# Side-chain changes in an antibody Fv designed against copper resistance protein C

The target was copper resistance protein C from Gammaproteobacteria. The modelled site covered several β-strands and nearby loops, a surface rich in lysine and interspersed with methionine, histidine and valine.

Target sequence: MKKFKTLLAIAALTVSSSLFAHGMMNGSHPQDGAMMMEPTDRVEVNFAKPMKLVSLKVVDSSGKPVSIDFKRSKEAGTSFKAMIPSLKPDAYKVHWKAMGGDGHMMKGSFVFMQH

Starting Fv: VH: DVQLQESGPSLVKPSQTLSLTCSVTGDSITNNIWSWIRKFPGNRLEYMGYVADDGKTFYNPSLKSRISITRDTSKNQYYLDLNSVTTEDTATYYCANLDLEYWGQGTLVTVSA VL: DIVLTQSPATLSVTPGNSVSLSCRASQSFDGFIHWYQQKSHESPRLLIKYTNTRASGIPSRFSGSGSGTDFTLSINSVETEDFGMYFCQQDLNSLPTFGGGTKLEIK

Here is the predicted structure of the unmutated complex.
């Protein structure tokens, strides 16, 4: 049991190095590639500059959407979160769209696993 | 449910301005970002641009100074103006949301003398 | 700009058979392909979003796959209602672009 948790933590760390390719997003919860050993109750997206988060969607490994409590804010910010229901063990992908101050749209995603 | 419907003239003469209206029902237009798309004869689709919830716009560079997308939040409508049209602007015009999930029925606009 | 090339231009199939429609990007991109169906005298209908996620209400016989430059829409056991045009679309940034379409017709 302890060895399994340690290996999962190492795997999560090796995956998070791929985040450097996404540009405007500078952090998330769960972290990209994370192995969540405890229940995940929210999704967060963080940006290096003020952005307007216009879309946030979560899907499971089969592509089935997870219902989330996301409301589009009319104000720009650097941190956004949405509460999610209890997740069954699976791999999940989060898709986001954000608009910069100049009106241009940027898009990205991150992944996590729930145990 | 969100519904979109295009309206405007079906025939426009060359050099005139093509003007279309999109009427949105089932949601406020301030809750989304709204697009115009057109389909030419021969099935080529072209994204034209959008207007955001704060009024900012993005236009396809190919349409540059000819295009204007505006809105009237009190009527829950947004608009397409395309200046100086030619016969090459003959197409079916669609309004849609940003994610292109909800489309209007489309309106054919013919540009002809 | 990323150019999407769909092939074949026309695909003839007997109902009940399975088909794959190709969408090829001119360069690799870190984005998604979306797929649309358009029947005669109808508006485009979103089938697949984010390369492999079925839109709400889309039958399970439709699936999407691919990465890099090569993307595929698969229709398992084609039904008579599936005939029409199919378009792929990229949305990497503010300017979405579409493929030229594949016409799916009865053999």
């Amino acid at each position: 049991m302890k060895k399994f948790k340690t290996l999962l933590a190492i795997a999560a760390l090796t995956v998070s190095s791929s985040l450097f390719a996404h540009g405007m997003m500078n952090g998330s919860h769960p972290q990209d590639g994370a192995m969540m050993m405890e229940p995940t109750d929210r999704v967060e997206v963080n940006f290096a500059k003020p952005m307007k988060l216009v879309s946030l969607k979560v899907v499971d490994s089969s592509g089935k959407p997870v219902s989330i409590d996301f409301k589009r804010s009319k104000e720009a910010g650097t941190s956004f979160k949405a509460m999610i229901p209890s997740l069954k063990p699976d791999a999940y992908k989060v898709h986001w769209k954000a608009m910069g101050g100049d009106g241009h749209m940027m898009k990205g995603s991150f992944v996590f696993m729930q145990h | 449910d969100v519904q979109l419907q295009e309206s405007g003239p079906s025939l426009v003469k060359p050099s005139q301005t093509l003007s279309l209206t999109c009427s949105v029902t089932g949601d406020s237009i301030t809750n989304n970002i709204w697009s115009w798309i057109r389909k030419f004869p021969g099935n080529r689709l072209e994204y034209m641009g959008y207007v955001a919830d704060d009024g900012k716009t993005f236009y396809n560079p190919s349409l540059k100074s000819r295009i204007s997308i505006t809105r009237d939040t009190s009527k829950n409508q947004y608009y397409l103006d395309l200046n100086s049209v030619t016969t090459e602007d003959t197409a079916t015009y669609y309004c849609a949301n940003l994610d292109l999930e909800y489309w209007g029925q489309g309106t054919l606009v013919t540009v002809s003398a | 700009d990323i150019v999407l090339t769909q092939s074949p231009a026309t695909l003839s199939v007997t109902p009940g058979n399975s088909v794959s429609l190709s969408c090829r990007a001119s360069q690799s991109f870190d984005g998604f392909i979306h797929w649309y169906q358009q029947k005669s005298h109808e508006s485009p209908r979103l089938l697949i979003k984010y390369t492999n996620t079925r839109a709400s209400g889309i039958p399970s016989r439709f699936s999407g796959s691919g990465s890099g430059t090569d993307f595929t829409l698969s229709i398992n056991s084609v039904e008579t209602e599936d005939f029409g045009m199919y378009f792929c679309q990229q949305d990497l940034n503010s300017l979405p672009t579409f493929g030229g379409g594949t016409k799916l017709e009865i053999k």

All structures and binding effects came from computation, not experiment. HC and LC mark the binder's heavy and light chains, each numbered sequentially rather than by an antibody scheme. Each step was applied to the working design, the best found up to that point.

## Step 1: HC Tyr50Leu and LC Leu92Met

This variant was predicted to be a far worse binder than the starting design. HC Tyr50 had hydrogen-bonded to the backbone of target Gly103, while LC Leu92 only grazed target Lys107. The variant could not be placed reliably on the target. Leucine lacks tyrosine's hydroxyl, a plausible cause, although neither change was tested alone.

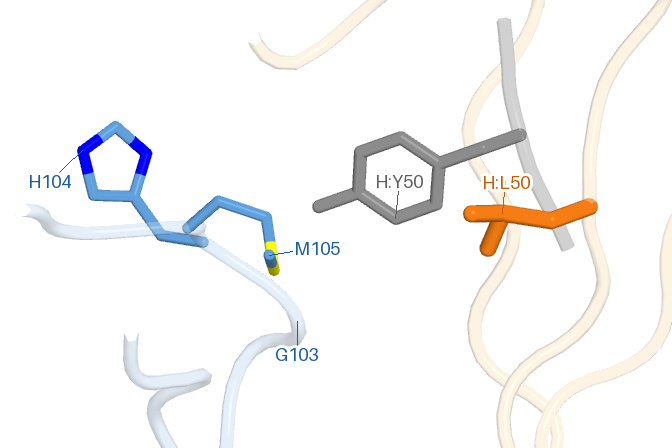
HC Tyr50Leu, with the old side chain in gray, the new one in orange, and target Gly103, His104 and Met105 in blue. Here and below, any dashes link polar atoms that lie close in one sampled model; the description keeps to bonds found in a majority of the models.

## Step 2: HC Asp99Ala and HC Glu101Asn

The computed outcome was strongly negative for binding. HC Asp99 had formed salt bridges with target Lys57 and Lys97, and HC Glu101 lay at the fringe of target Lys57. No dependable complex emerged without these carboxylates, suggesting that the lysines needed an acidic partner.

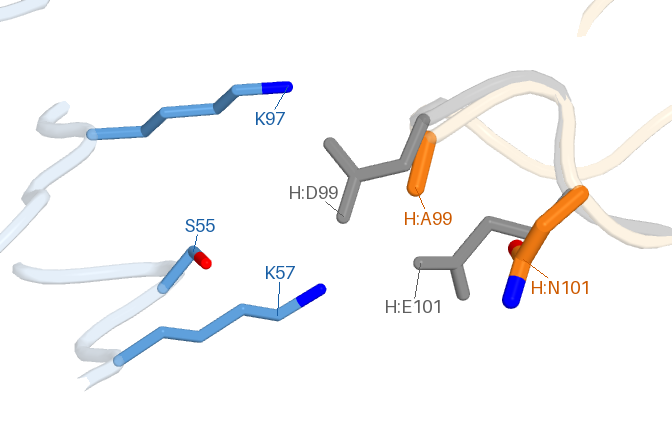
HC Asp99Ala and HC Glu101Asn, overlaid on the earlier pose, with target Ser55, Lys57 and Lys97.

## Step 3: HC Ile33Thr

The working design was predicted to remain much the better binder. HC Ile33 had rested against target Val54, whereas threonine left the binding mode uncertain. Both residues are β-branched, but threonine is smaller and polar, so the position appeared to depend on hydrophobic contact.

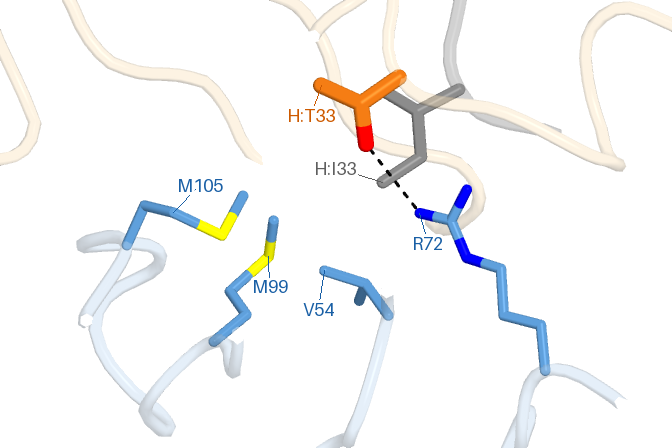
HC Ile33Thr with target Val54, Arg72, Met99 and Met105.

## Step 4: HC Ile33Asp and LC Asp30Tyr

With these changes, the Fv ended up a far weaker predicted binder. It had no well-defined position on the target. LC Asp30 had made no persistent contact, but HC Asp33 put a charge where isoleucine had met target Val54. That was consistent with a need for hydrophobicity there, though the tyrosine may also have contributed.

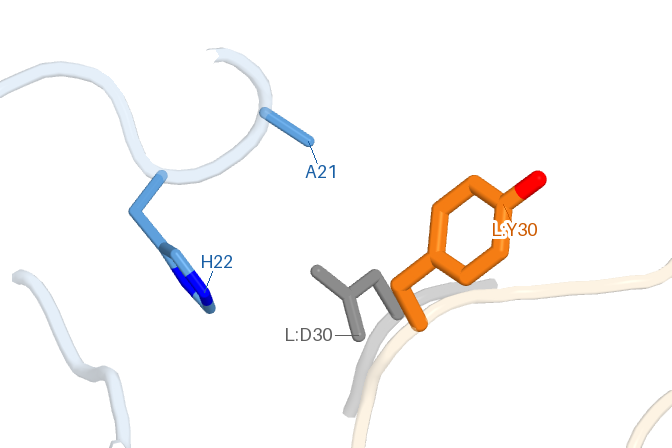
LC Asp30Tyr, overlaid on the earlier pose, with target Ala21 and His22.

## Step 5: HC Asp54Ser and LC Leu92Val

The Fv bearing this pair was expected to hold the target far less well than the working design. Serine could not reproduce the salt bridge from HC Asp54 to target Lys52, and valine shortened a side chain that had brushed target Lys107. The complex was too uncertain to interpret, so the lost charge was only a candidate explanation.

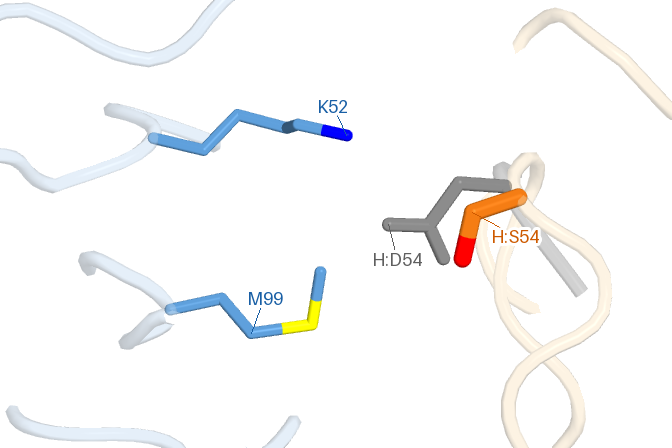
HC Asp54Ser, overlaid on the earlier pose, with target Lys52 and Met99.

## Step 6: LC Gly31Asn and LC Phe32Trp

The resulting interface was predicted to be more stable. LC Phe32 had lain against target His95; tryptophan kept that contact and extended across target Lys97, Lys107 and Gly108. LC Asn31 just reached target Lys93, where glycine had made no lasting contact. LC Asp30 gained a hydrogen bond to target Ser109, while LC Asp91 lost its packing against target Lys107. The broader indole ring plausibly helped, but the gain belonged to the pair. This variant became the working design.

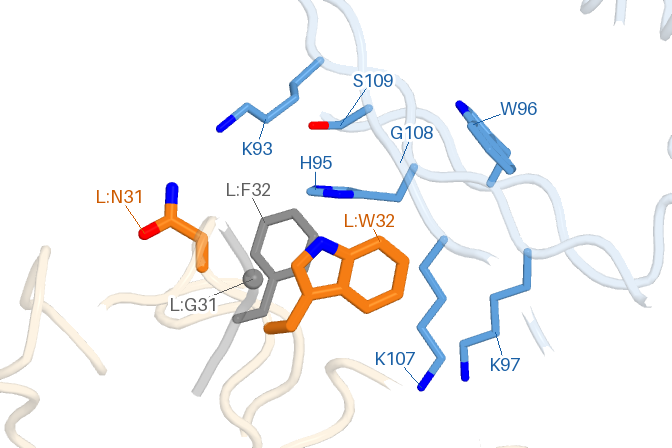
LC Gly31Asn and LC Phe32Trp with target Lys93, His95, Lys97, Lys107, Gly108 and Ser109.

## Step 7: LC Leu92Phe

This variant was predicted to be about as good a binder as the working design. Like leucine, phenylalanine only skimmed target Lys107. The salt bridge from LC Asp91 to that lysine and the hydrogen bond from LC Ser94 to the target Met105 backbone disappeared without evident cost. Leucine was retained.

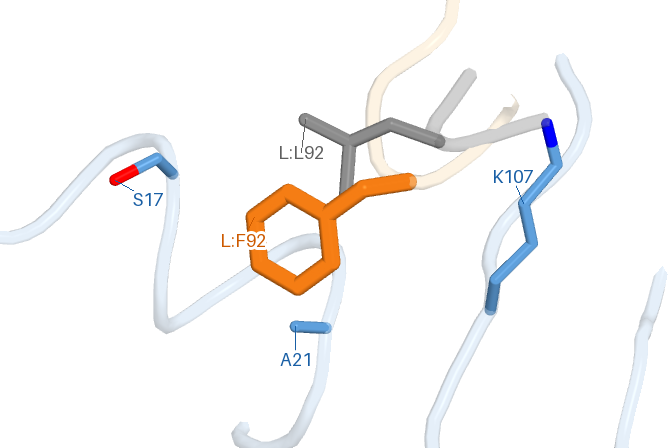
LC Leu92Phe with target Ser17, Ala21 and Lys107.

## Step 8: HC Asn32Asp and LC Ser94Ala

The computed outcome was strongly positive for binding. HC Asn32 had hydrogen-bonded to target Arg72, which aspartate touched only lightly. LC Ala94 traded serine's hydrogen bond to the target Met105 backbone for packing against target His104. These contacts did not explain so large a gain, although added negative charge may have suited the basic surface. Both changes entered the working design.

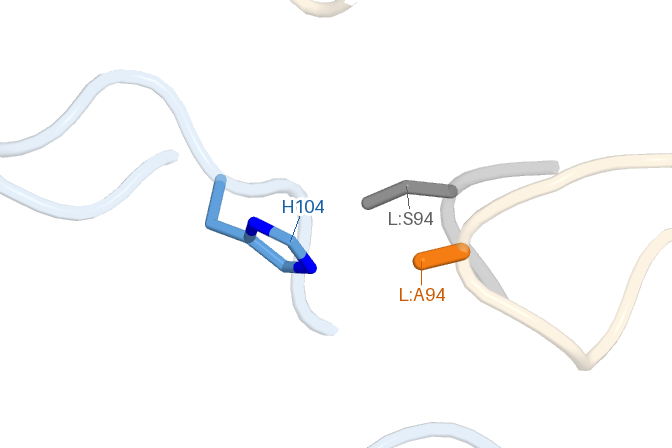
LC Ser94Ala beside target His104, with the previous binder overlaid on the new pose.

## Step 9: HC Asn31Tyr and LC Trp32Gln

The working design was predicted to outperform this variant by a wide margin. HC Asn31 had hydrogen-bonded to target Lys74, and LC Trp32 had covered the patch around target His95. No credible bound arrangement was found afterwards. Glutamine probably could not replace the flat aromatic surface, although the bulky tyrosine was also a possible cause.

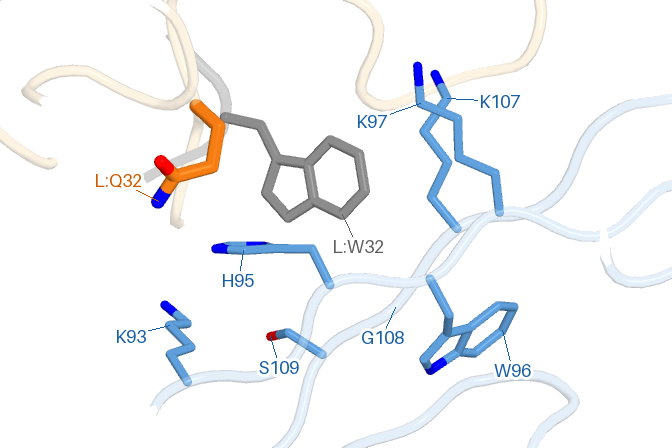
LC Trp32Gln with target His95, Lys97, Lys107 and Gly108.

## Step 10: LC Asn31Gly

Restoring glycine gave a much weaker predicted binder. In the working design, LC Asn31 now leaned on target Lys93 and hydrogen-bonded to target His95. Without it, the Fv's placement became uncertain. The asparagine thus mattered in its own right, perhaps through those contacts or by restraining the loop carrying LC Trp32.

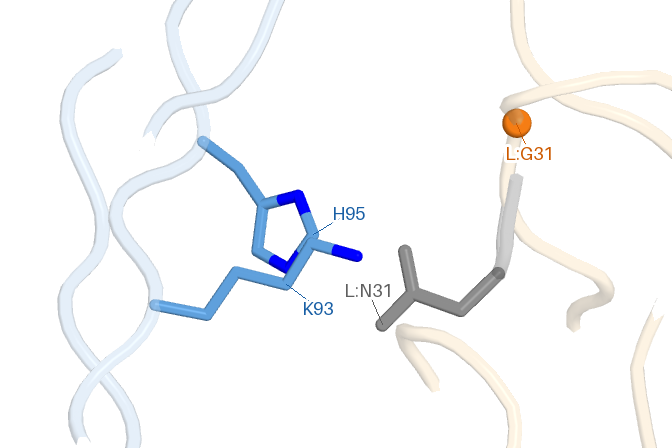
LC Asn31Gly, overlaid on the earlier pose, with target Lys93 and His95.

## Step 11: HC Asn31Thr and HC Asp32Pro

The Fv carrying these changes was modelled as binding far worse than the working design. HC Thr31 sat against target Arg72 instead of hydrogen-bonding to target Lys74, and HC Pro32 lost aspartate's light contact with the arginine. HC Ile33 also left target Val54, and HC Glu101 lost a salt bridge to target Lys57. Proline's constrained backbone may have distorted the loop.

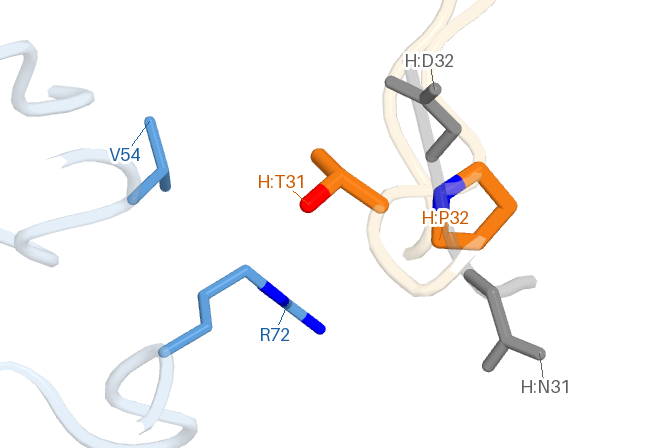
HC Asn31Thr and HC Asp32Pro near target Val54 and Arg72, with the previous binder overlaid on the new pose.

## Step 12: LC Trp32Asp

The predicted interface was much less stable. Tryptophan's broad packing shrank to marginal contact with target His95 and Lys107. LC Asp30 lost its salt bridge to target Lys93 and hydrogen bond to target Ser109, and LC Thr53 parted from target Pro65. Despite the surrounding lysines, this position appeared to need surface coverage more than negative charge.

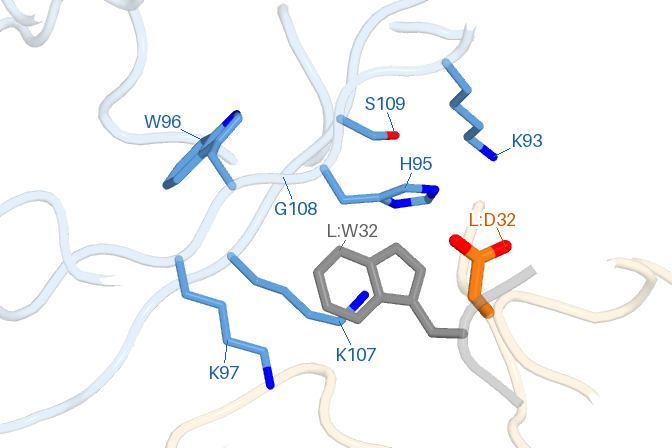
LC Trp32Asp with target Lys93, His95, Lys97, Lys107 and Ser109.

## Step 13: LC Asn31Gly and LC Trp32Phe

The double reversion was a far worse predicted binder than the working design. Glycine made no stable contact, and phenylalanine met target Lys93 and His95 but not target Lys97, Lys107 or Gly108. Hydrogen bonds from HC Tyr50 to the target Met105 backbone and from LC Asp30 to target Ser109 were lost, as was the HC Glu101 salt bridge to target Lys57. The pair from step 6 evidently still mattered.

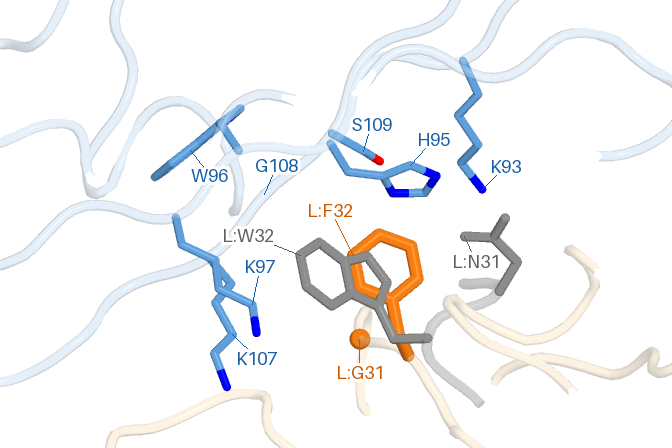
LC Asn31Gly and LC Trp32Phe with target Lys93, His95, Lys97, Lys107 and Gly108.

## Step 14: LC Leu92Asp

The computed effect on binding was sharply negative. Aspartate, like leucine, scarcely reached target Lys107 and formed no salt bridge, while LC Asn31 lost its packing against target Lys93. The direct contacts explained little. Since phenylalanine had been tolerated, a hydrophobic residue here may have supported the neighbouring loops.

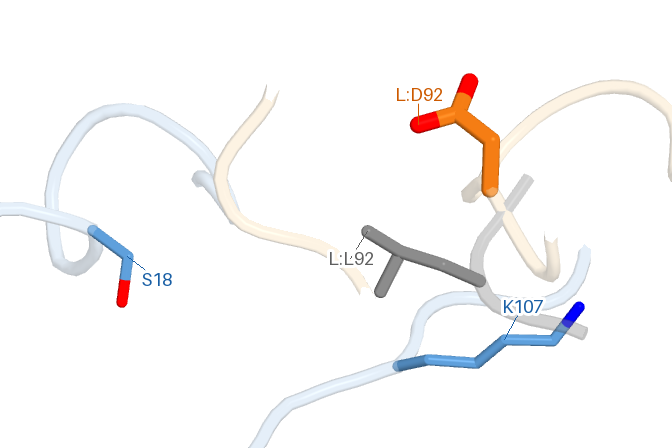
LC Leu92Asp with target Ser18 and Lys107.

## Step 15: HC Asp53Lys and LC Leu92Ile

The working design remained by far the better predicted binder. HC Asp53 had formed a salt bridge with target Lys52, whereas LC Leu92 had little contact with target Lys107. The variant adopted no convincing pose. Repulsion between lysines was a likely cause, though a contribution from isoleucine could not be excluded.

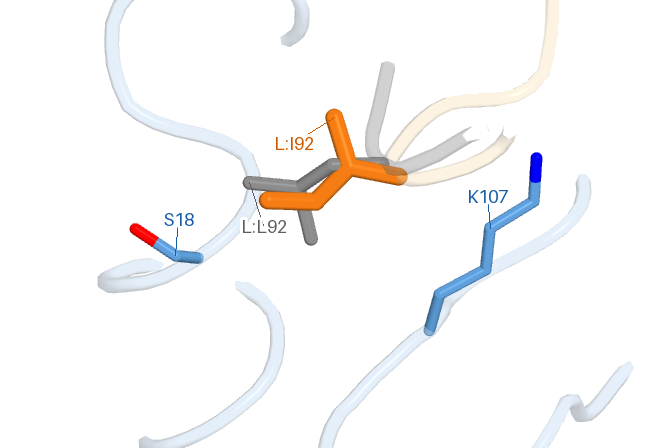
LC Leu92Ile, overlaid on the earlier pose, with target Ser18 and Lys107.

## Step 16: LC Lys49Ser

Swapping in serine produced a stronger predicted binder. LC Lys49, a framework residue, had held a positive charge close to target Lys57. Serine made no sustained contact, but HC Asp99 regained a salt bridge to that target lysine and added a hydrogen bond to target Ser55. Relief of repulsion plausibly outweighed losing the HC Asn31 hydrogen bond to target Lys74 and the HC Asp53 salt bridge to target Lys52. The change was kept.

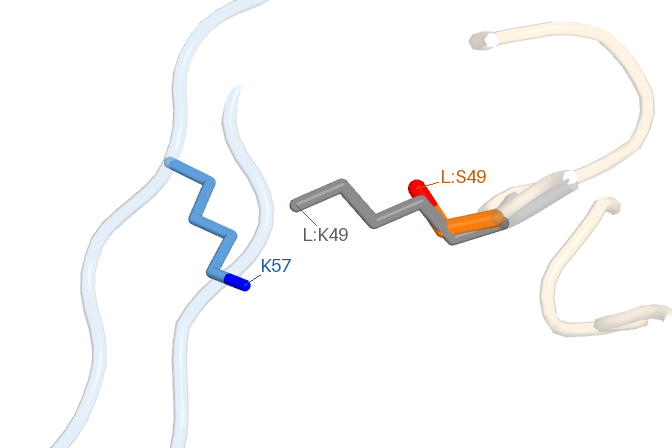
LC Lys49Ser with target Lys57.

## Step 17: HC Ile33Phe and HC Asp54Thr

The Fv bearing this pair was predicted to bind much less well than the working design. HC Phe33 kept the contact with target Val54 and added target Met99 and Met105. HC Thr54 gave up the salt bridge to target Lys52, which HC Asp53 took over, and HC Tyr50 lost its hydrogen bond to the target Met105 backbone. Crowding by the ring, loss of charge, or both may have outweighed the extra packing.

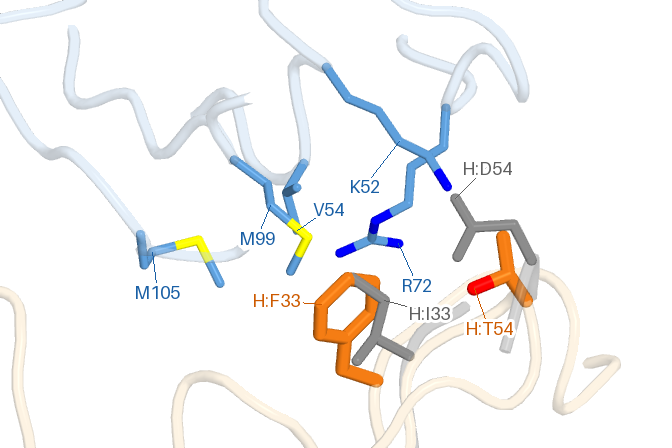
HC Ile33Phe and HC Asp54Thr with target Lys52, Val54, Met99 and Met105.

## The final design

The best design came from step 16 and carried HC Asn32Asp with LC Gly31Asn, Phe32Trp, Lys49Ser and Ser94Ala. It was predicted to bind far better than the starting Fv, and its interface was modelled with confidence.

Final Fv: VH: DVQLQESGPSLVKPSQTLSLTCSVTGDSITNDIWSWIRKFPGNRLEYMGYVADDGKTFYNPSLKSRISITRDTSKNQYYLDLNSVTTEDTATYYCANLDLEYWGQGTLVTVSA VL: DIVLTQSPATLSVTPGNSVSLSCRASQSFDNWIHWYQQKSHESPRLLISYTNTRASGIPSRFSGSGSGTDFTLSINSVETEDFGMYFCQQDLNALPTFGGGTKLEIK

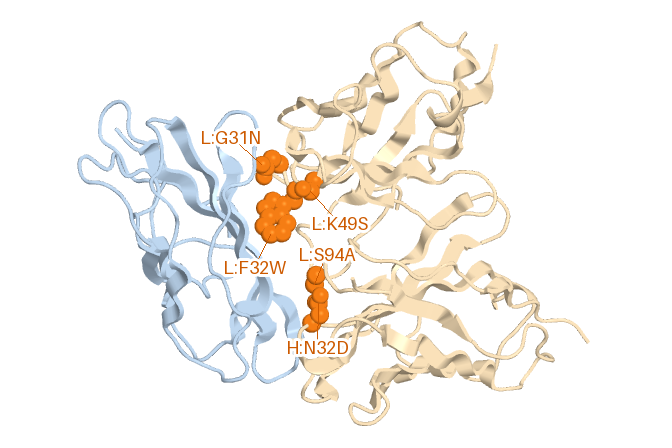
The final complex, with the target in pale blue, the binder in pale orange and side chains differing from the start as orange spheres.

## What the predictions favored

The predictions favored acidic side chains facing the target's basic residues. In the final model, HC Asp32 paired with target Arg72, HC Asp53 with target Lys74, and HC Asp54 with target Lys52. HC Asp99, HC Glu101, LC Asp30 and LC Asp91 together engaged target Lys57, Lys93, Lys97 and Lys107. Acids were only removed in paired changes, so their individual worth remained unresolved. Near target Lys57, a small neutral residue at LC position 49 was preferred to lysine.

Packing positions favored tryptophan at LC 32 with a hydrogen-bonding asparagine at LC 31, and hydrophobic isoleucine at HC 33 against target Val54. HC Tyr50 supplied both a ring against target Met105 and a hydroxyl for the target backbone. Alanine at LC 94 was supported only jointly with HC Asp32.

The clearest things to avoid were a polar residue at HC 33, glycine at LC 31, and aspartate at LC 32 or LC 92. Even on this lysine-rich target, negative charge was predicted to be a poor substitute for those hydrophobic side chains.